# Mutating a minibinder against ribosomal protein bS6

The target is small ribosomal subunit protein bS6, from Bacillota.

Target sequence: MRKYEAVFIFAPSVDEERRNGLIERFKGIIETNGSLLSIDEWGSRKLAYEIDDLTEGYYILLNIEAGSDVIDEIDRVTRITDGIIRHMIVREDEK

Starting binder sequence: GEVFLIEVDSEKALKIVLAEIFQDLPPDAIVVFLVKGKWYIVYRDEDGEYVLEKVEDEPEEAKYAENFRVSVKKLQ

All structures and binding effects here, however plausible, are computed predictions rather than measurements.

## Candidate 1: V51F and Q76N

Is binding predicted to be tighter or looser after the binder mutations V51F and Q76N?

Result: Neither, really. In binder strand 4, V51 rests against target D93, whereas the larger F51 lies against target R91 and K95. At the binder's tail, Q76 makes a backbone hydrogen bond to target R45, which N76 only grazes. Gains and losses may offset each other, and the starting sequence remains the best design so far.

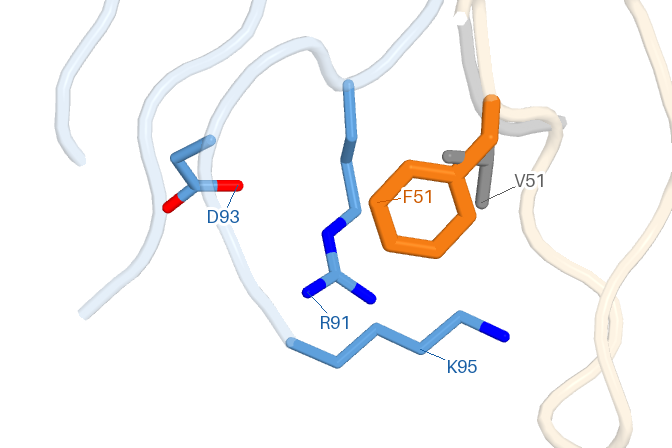
Binder mutation V51F, with the old side chain in gray, the new one in orange, and target R91, D93 and K95 in blue. The close-ups each come from a single predicted structure, whose polar contacts are dashed; the text follows the consensus of the predictions, so the two can differ.

## Candidate 2: A19K

True or false: A19K is predicted to cost the binder some of its binding.

Result: True, and the predicted loss is large. A19, in binder helix 1, tucks its methyl group against target V7 and M88. The lysine variant cannot be placed reliably on the target, so its contacts are unknown. A long, charged side chain probably does not fit this close, nonpolar spot. A19 stays.

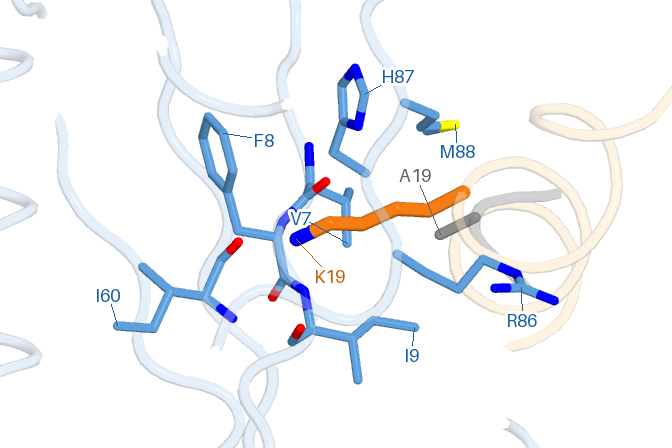
A19K, with the variant laid onto the earlier design's pose near target V7, I9, R86 and M88.

## Candidate 3: E20N

Is E20N expected to be affinity-enhancing or affinity-reducing?

Result: Expected to be enhancing. At this position in binder helix 1, both residues sit against target L47 and A48 and hydrogen-bond to target Y59 and the A48 backbone. Both also use their own backbone to bond to target Y49 and R86.

These unchanged contacts do not explain the gain, though a neutral amide may be easier to shield from water than a carboxylate. Farther away, binder L52 adds a backbone hydrogen bond with target D93, and binder E53 settles against D93 too. E20N is carried forward in the best design so far.

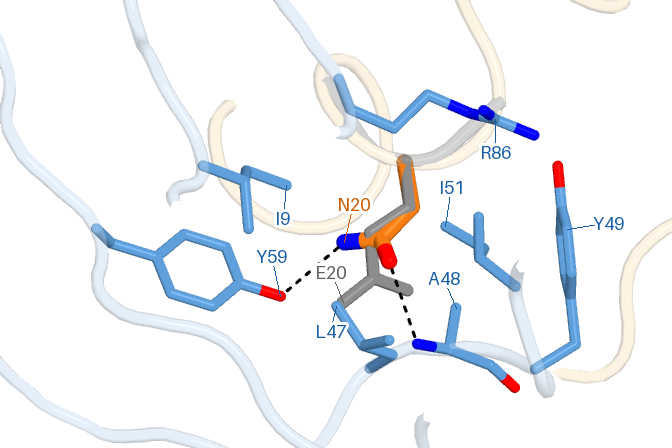
E20N among target L47, A48, Y49, Y59 and R86.

## Candidate 4: E53Q

Tighter or looser predicted binding after E53Q?

Result: Neither. E53, in binder strand 4, touches target D93 and K95, placing its negative charge near that of D93. The neutral Q53 touches only K95. Relieving the like-charge pairing brings no evident benefit, perhaps because the contact with D93 goes as well. The mutation is not kept.

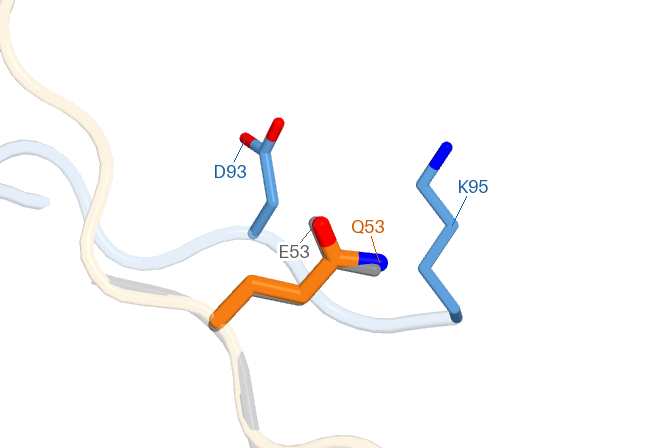
E53Q beside target D93 and K95.

## Candidate 5: Y50L

True or false: Y50L would lower the binder's predicted affinity.

Result: False; predicted binding is retained. Y50, in binder strand 4, pairs backbone to backbone with target R91. Leucine keeps that hydrogen bond and adds nonpolar contact with target M88 and V90. Other packing slips, including binder F22 against target V90 and binder K15 against target W42, which may cancel the benefit. The best design so far is unchanged.

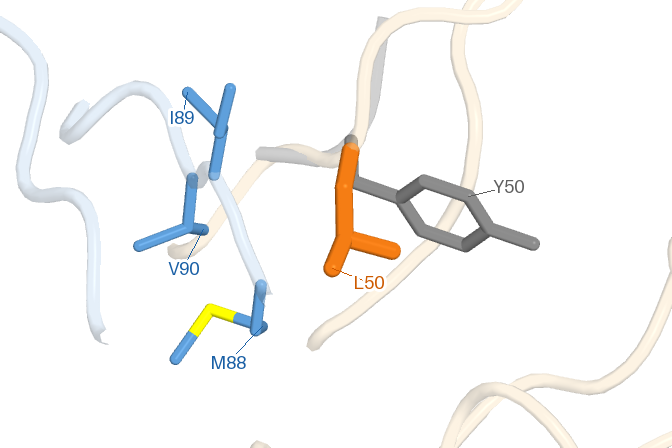
Y50L alongside target M88, I89 and V90.

## Candidate 6: K12E and F22V

Are K12E and F22V together expected to enhance or reduce affinity?

Result: Expected to do neither. Both sit in binder helix 1. K12 holds a positive charge near target R45, while E12 forms a salt bridge with it and still leans on target W42. Binder F22 reaches target M88 and V90, but the smaller V22 reaches only M88. Despite the better charge match, the pair offers no net advantage and is set aside.

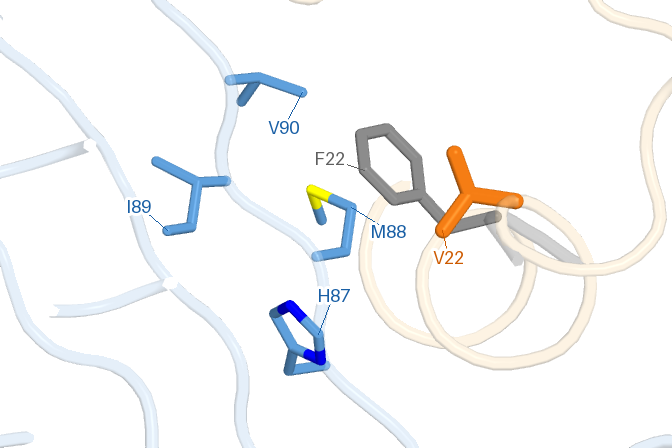
F22V near target H87, M88 and V90.

## Candidate 7: V70I

Does modelled binding become tighter or looser with V70I?

Result: Neither, really. Position 70 lies in a binder loop, where neither valine nor the slightly larger isoleucine makes lasting contact with the target. The extra carbon seems to have nothing to engage, and V70 stays.

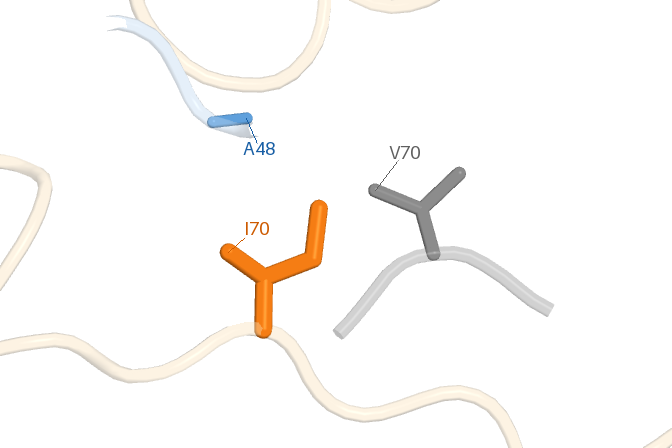
V70I and target A48, with the old binder laid onto the new pose.

## Candidate 8: N20M and F22N

True or false: N20M with F22N is predicted to weaken binding.

Result: True, predicted binding falls sharply. In binder helix 1, M20 lies against target L47 and Y49 but gives up the hydrogen bonds that N20 makes to target A48, Y49 and Y59. Binder N22 still touches target M88 and bonds to the H87 backbone, but lacks the phenylalanine's contact with V90. Binder D24 also loses its hydrogen bond to target Y49 and its salt bridge with R86.

The disrupted polar network is a likely cause, although the effects of the two mutations cannot be separated. Both are dropped.

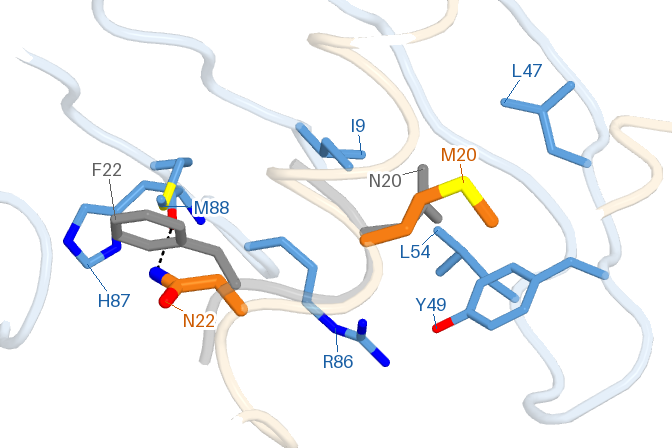
N20M and F22N with target L47, Y49, R86, H87 and M88.

## Candidate 9: Y43W and K54W

Is the pair Y43W and K54W expected to be affinity-enhancing or affinity-reducing?

Result: Expected to be neither. Binder Y43, in strand 3, only brushes target D93, and binder K54, in strand 4, only brushes target K95. Neither tryptophan finds a stable partner on the target, so the added bulk builds no new interface. Neither is kept.

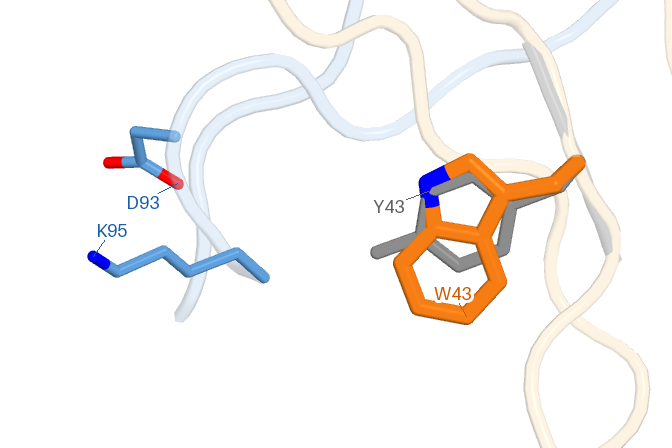
Y43W with target D93 and K95.

## Candidate 10: E53N

Tighter or looser computed binding after E53N?

Result: Much the same. In binder strand 4, asparagine removes the negative charge beside target D93 and still touches that residue, but no longer reaches target K95. Together with E53Q, this suggests that the charge at binder position 53 matters little. E53 stays.

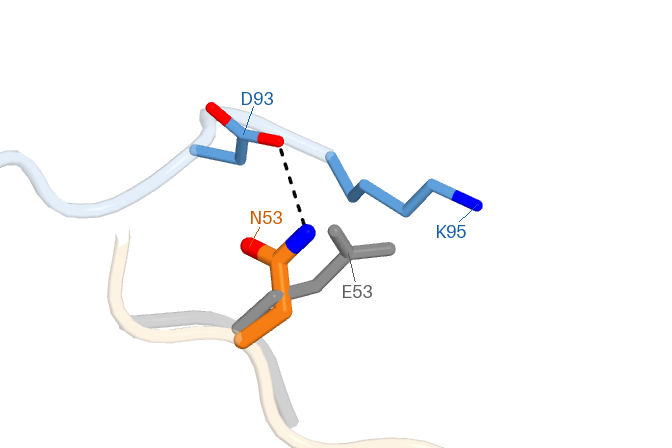
E53N next to target D93 and K95.

## Candidate 11: F22V and Y50L

True or false: F22V with Y50L would cost the binder some predicted binding.

Result: False; it is predicted to gain binding. In binder helix 1, V22 keeps the contact with target M88 and lets go of V90. From binder strand 4, L50 covers both M88 and V90 while preserving the backbone bond that Y50 makes with target R91.

Y50L makes little difference alone, as does F22V alongside K12E. The two aliphatic side chains may therefore fit this nonpolar patch better as a pair, though F22V is not tested by itself. Both mutations join E20N in the best design so far.

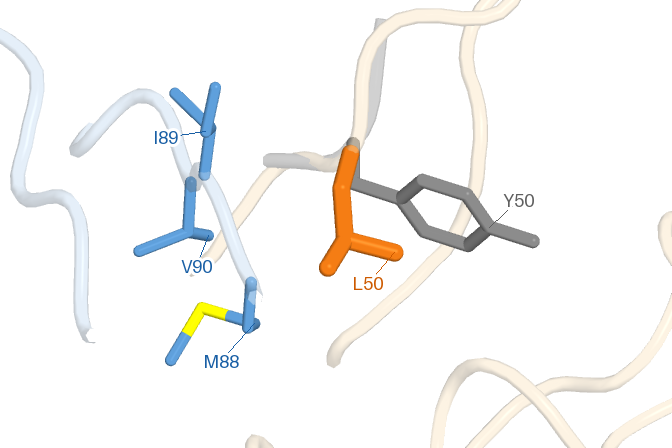
Y50L shown with target M88, I89 and V90.

## Candidate 12: K74Q

Is K74Q expected to raise or lower affinity?

Result: Expected to do neither. At this binder loop position, lysine and glutamine both rest against target K46. Removing a positive charge beside a lysine might seem helpful, but flexible side chains can often hold their charges apart already. The mutation is not carried forward.

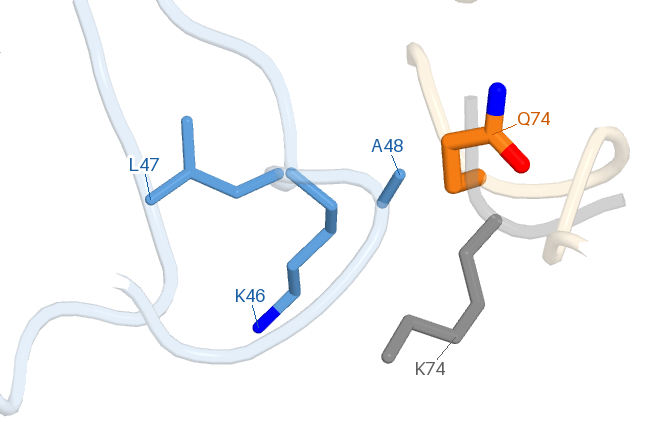
K74Q near target K46, L47 and A48.

## Candidate 13: N67P

Is tighter or looser binding predicted after N67P?

Result: Neither, really. Proline restricts the backbone and can stiffen a loop, but neither N67 nor P67 in this binder loop holds on to the target. Elsewhere, binder I21 gains contact with target Y49, and binder Q23 loses a hydrogen bond to target H87. N67 stays.

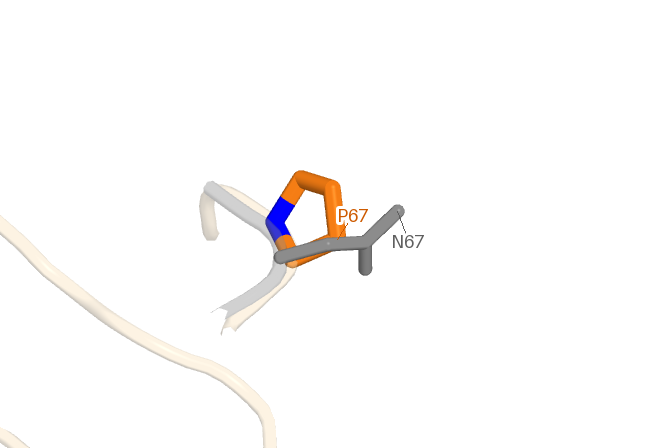
N67P, with no target residue close enough to be drawn.

## Candidate 14: E46D

True or false: E46D is expected to loosen the binder's hold on the target.

Result: False; predicted binding is retained. The mutation shortens a binder loop side chain while preserving its negative charge, and neither version engages the target consistently. The best design so far keeps E46.

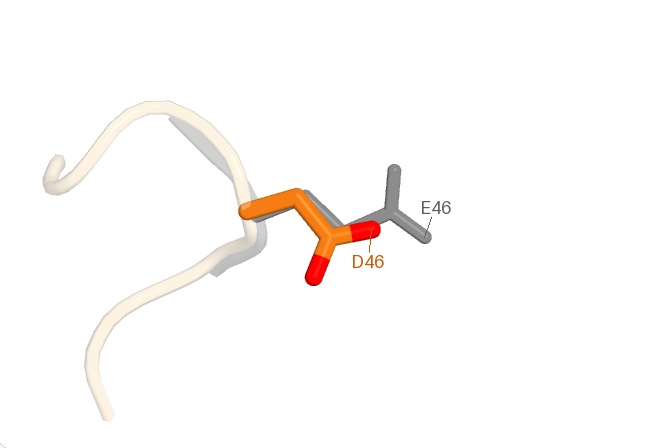
E46D, with no target residue near enough to show.

## Candidate 15: K15Y and L18K

Are K15Y and L18K together expected to be affinity-enhancing or affinity-reducing?

Result: Expected to be strongly reducing. In binder helix 1, K15 forms salt bridges with target E5 and E92. Y15 trades these for a hydrogen bond to E5 and contact with target W42. Binder K18 takes up a salt bridge with E5, but puts a charged residue against target M88, where L18 offers a nonpolar one.

Binder A19 also loses touch with M88, and binder N20 loses its hydrogen bond to the target A48 backbone, suggesting that the helix sits differently. Either mutation could be responsible, and both are discarded.

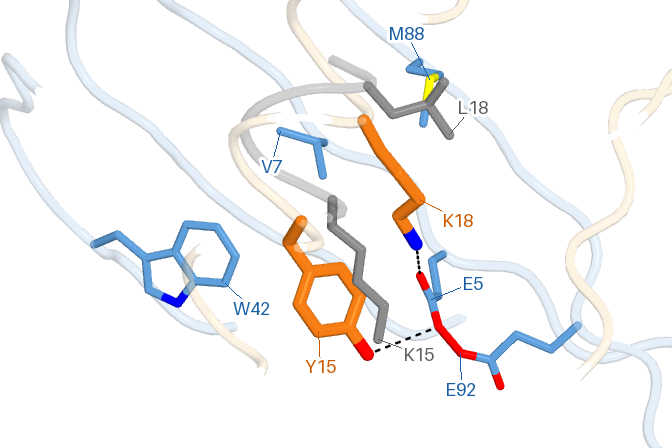
K15Y and L18K among target E5, V7, W42, M88 and E92.

## Candidate 16: K74Y

Tighter or looser modelled binding after K74Y?

Result: Neither. Tyrosine in this binder loop lies against target K46, just as lysine and glutamine do, while neighbouring binder L75 loses contact with target L47. Position 74 appears to tolerate quite different side chains, and K74 stays.

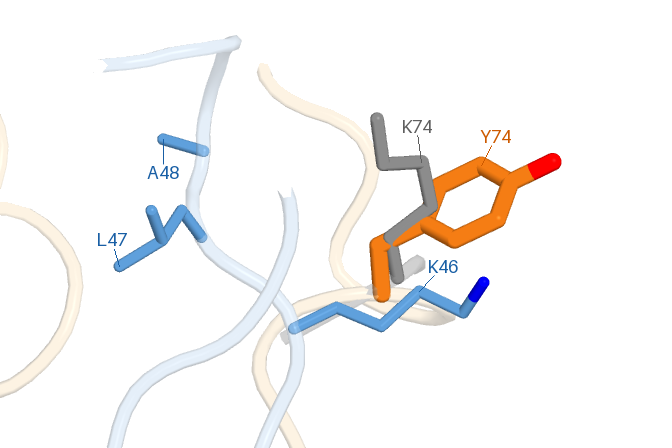
K74Y beside target K46, L47 and A48.

## Candidate 17: N20L and I21M

True or false: N20L with I21M is predicted to cost the binder some binding.

Result: True, predicted binding is weaker. In binder helix 1, L20 meets target I9 and T55, but lacks the hydrogen bonds of N20 to target A48, Y49 and Y59. Binder position 21 remains marginal, skimming target Y49 as isoleucine and R86 as methionine. As with N20M, the missing hydrogen bonds are a plausible cause, although neither candidate isolates position 20. The pair is dropped.

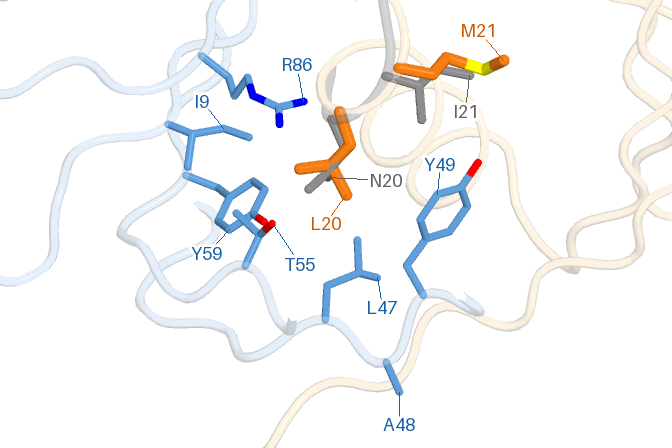
N20L and I21M with target I9, A48, Y49, T55, Y59 and R86.

## Candidate 18: L5F and Q23H

Are L5F and Q23H expected to enhance or reduce affinity?

Result: Expected to do neither. Position 5, in binder strand 1, has no lasting target contact before or after. In binder helix 1, H23 still rests on target R86 but loses the hydrogen bonds that Q23 makes to target H87, which suggests they are dispensable. Neither mutation is kept.

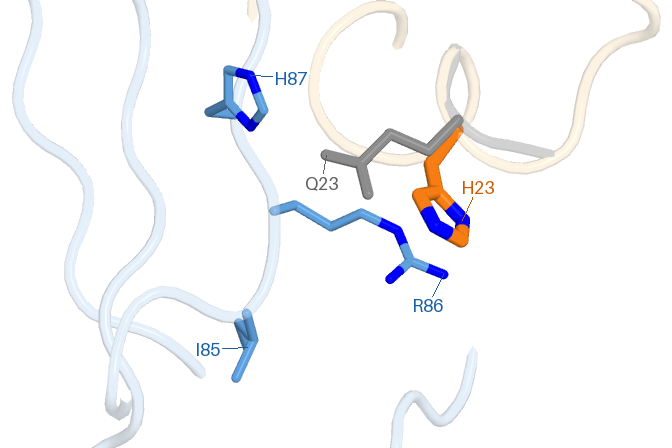
Q23H near target I85, R86 and H87.

## The final design

The best design overall is candidate 11, which carries E20N, F22V and Y50L. It is predicted to bind better than the starting design, and its interface is modelled with confidence.

Final binder sequence: GEVFLIEVDSEKALKIVLANIVQDLPPDAIVVFLVKGKWYIVYRDEDGELVLEKVEDEPEEAKYAENFRVSVKKLQ

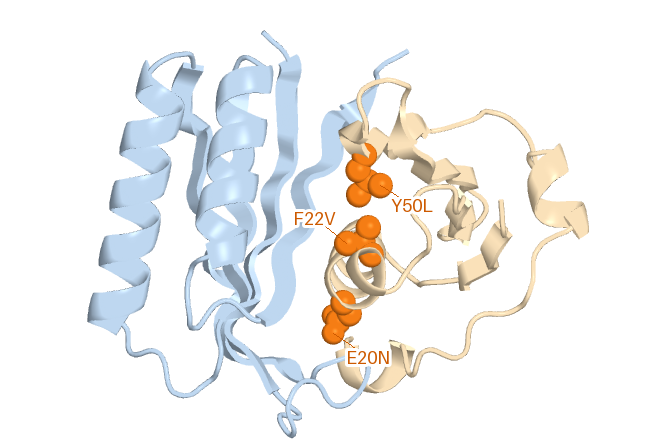
The whole final complex, with the target in pale blue, the binder in pale orange, and the side chains changed by E20N, F22V and Y50L as orange spheres.

## What this target wants from a binder

Binder helix 1 and strand 4 carry most of the modelled interface. On the helix, the predictions favor a small residue at position 19, against target V7 and M88. At position 20 they favor asparagine over glutamate, hydrogen-bonded to target Y59 and the A48 backbone. The favored designs also retain salt bridges from binder K15 to target E5 and from binder D24 to target R86.

Around target M88 and V90, the predictions favor aliphatic side chains, with binder V22 and L50 together and L18 retained. Binder strand 4 pairs its backbone with target R91 and D93, while the binder's acidic D45 and E49 form salt bridges with R91.

The predictions argue most directly against lysine at binder position 19. They also disfavor methionine or leucine at 20, asparagine at 22, and tyrosine at 15 with lysine at 18, though that evidence comes from paired mutations. Neutralizing binder E53 or varying the loops changes little. Overall, the predictions favor a binder that fits the nonpolar patch around target M88 while preserving the hydrogen bonds around target A48, Y49 and Y59.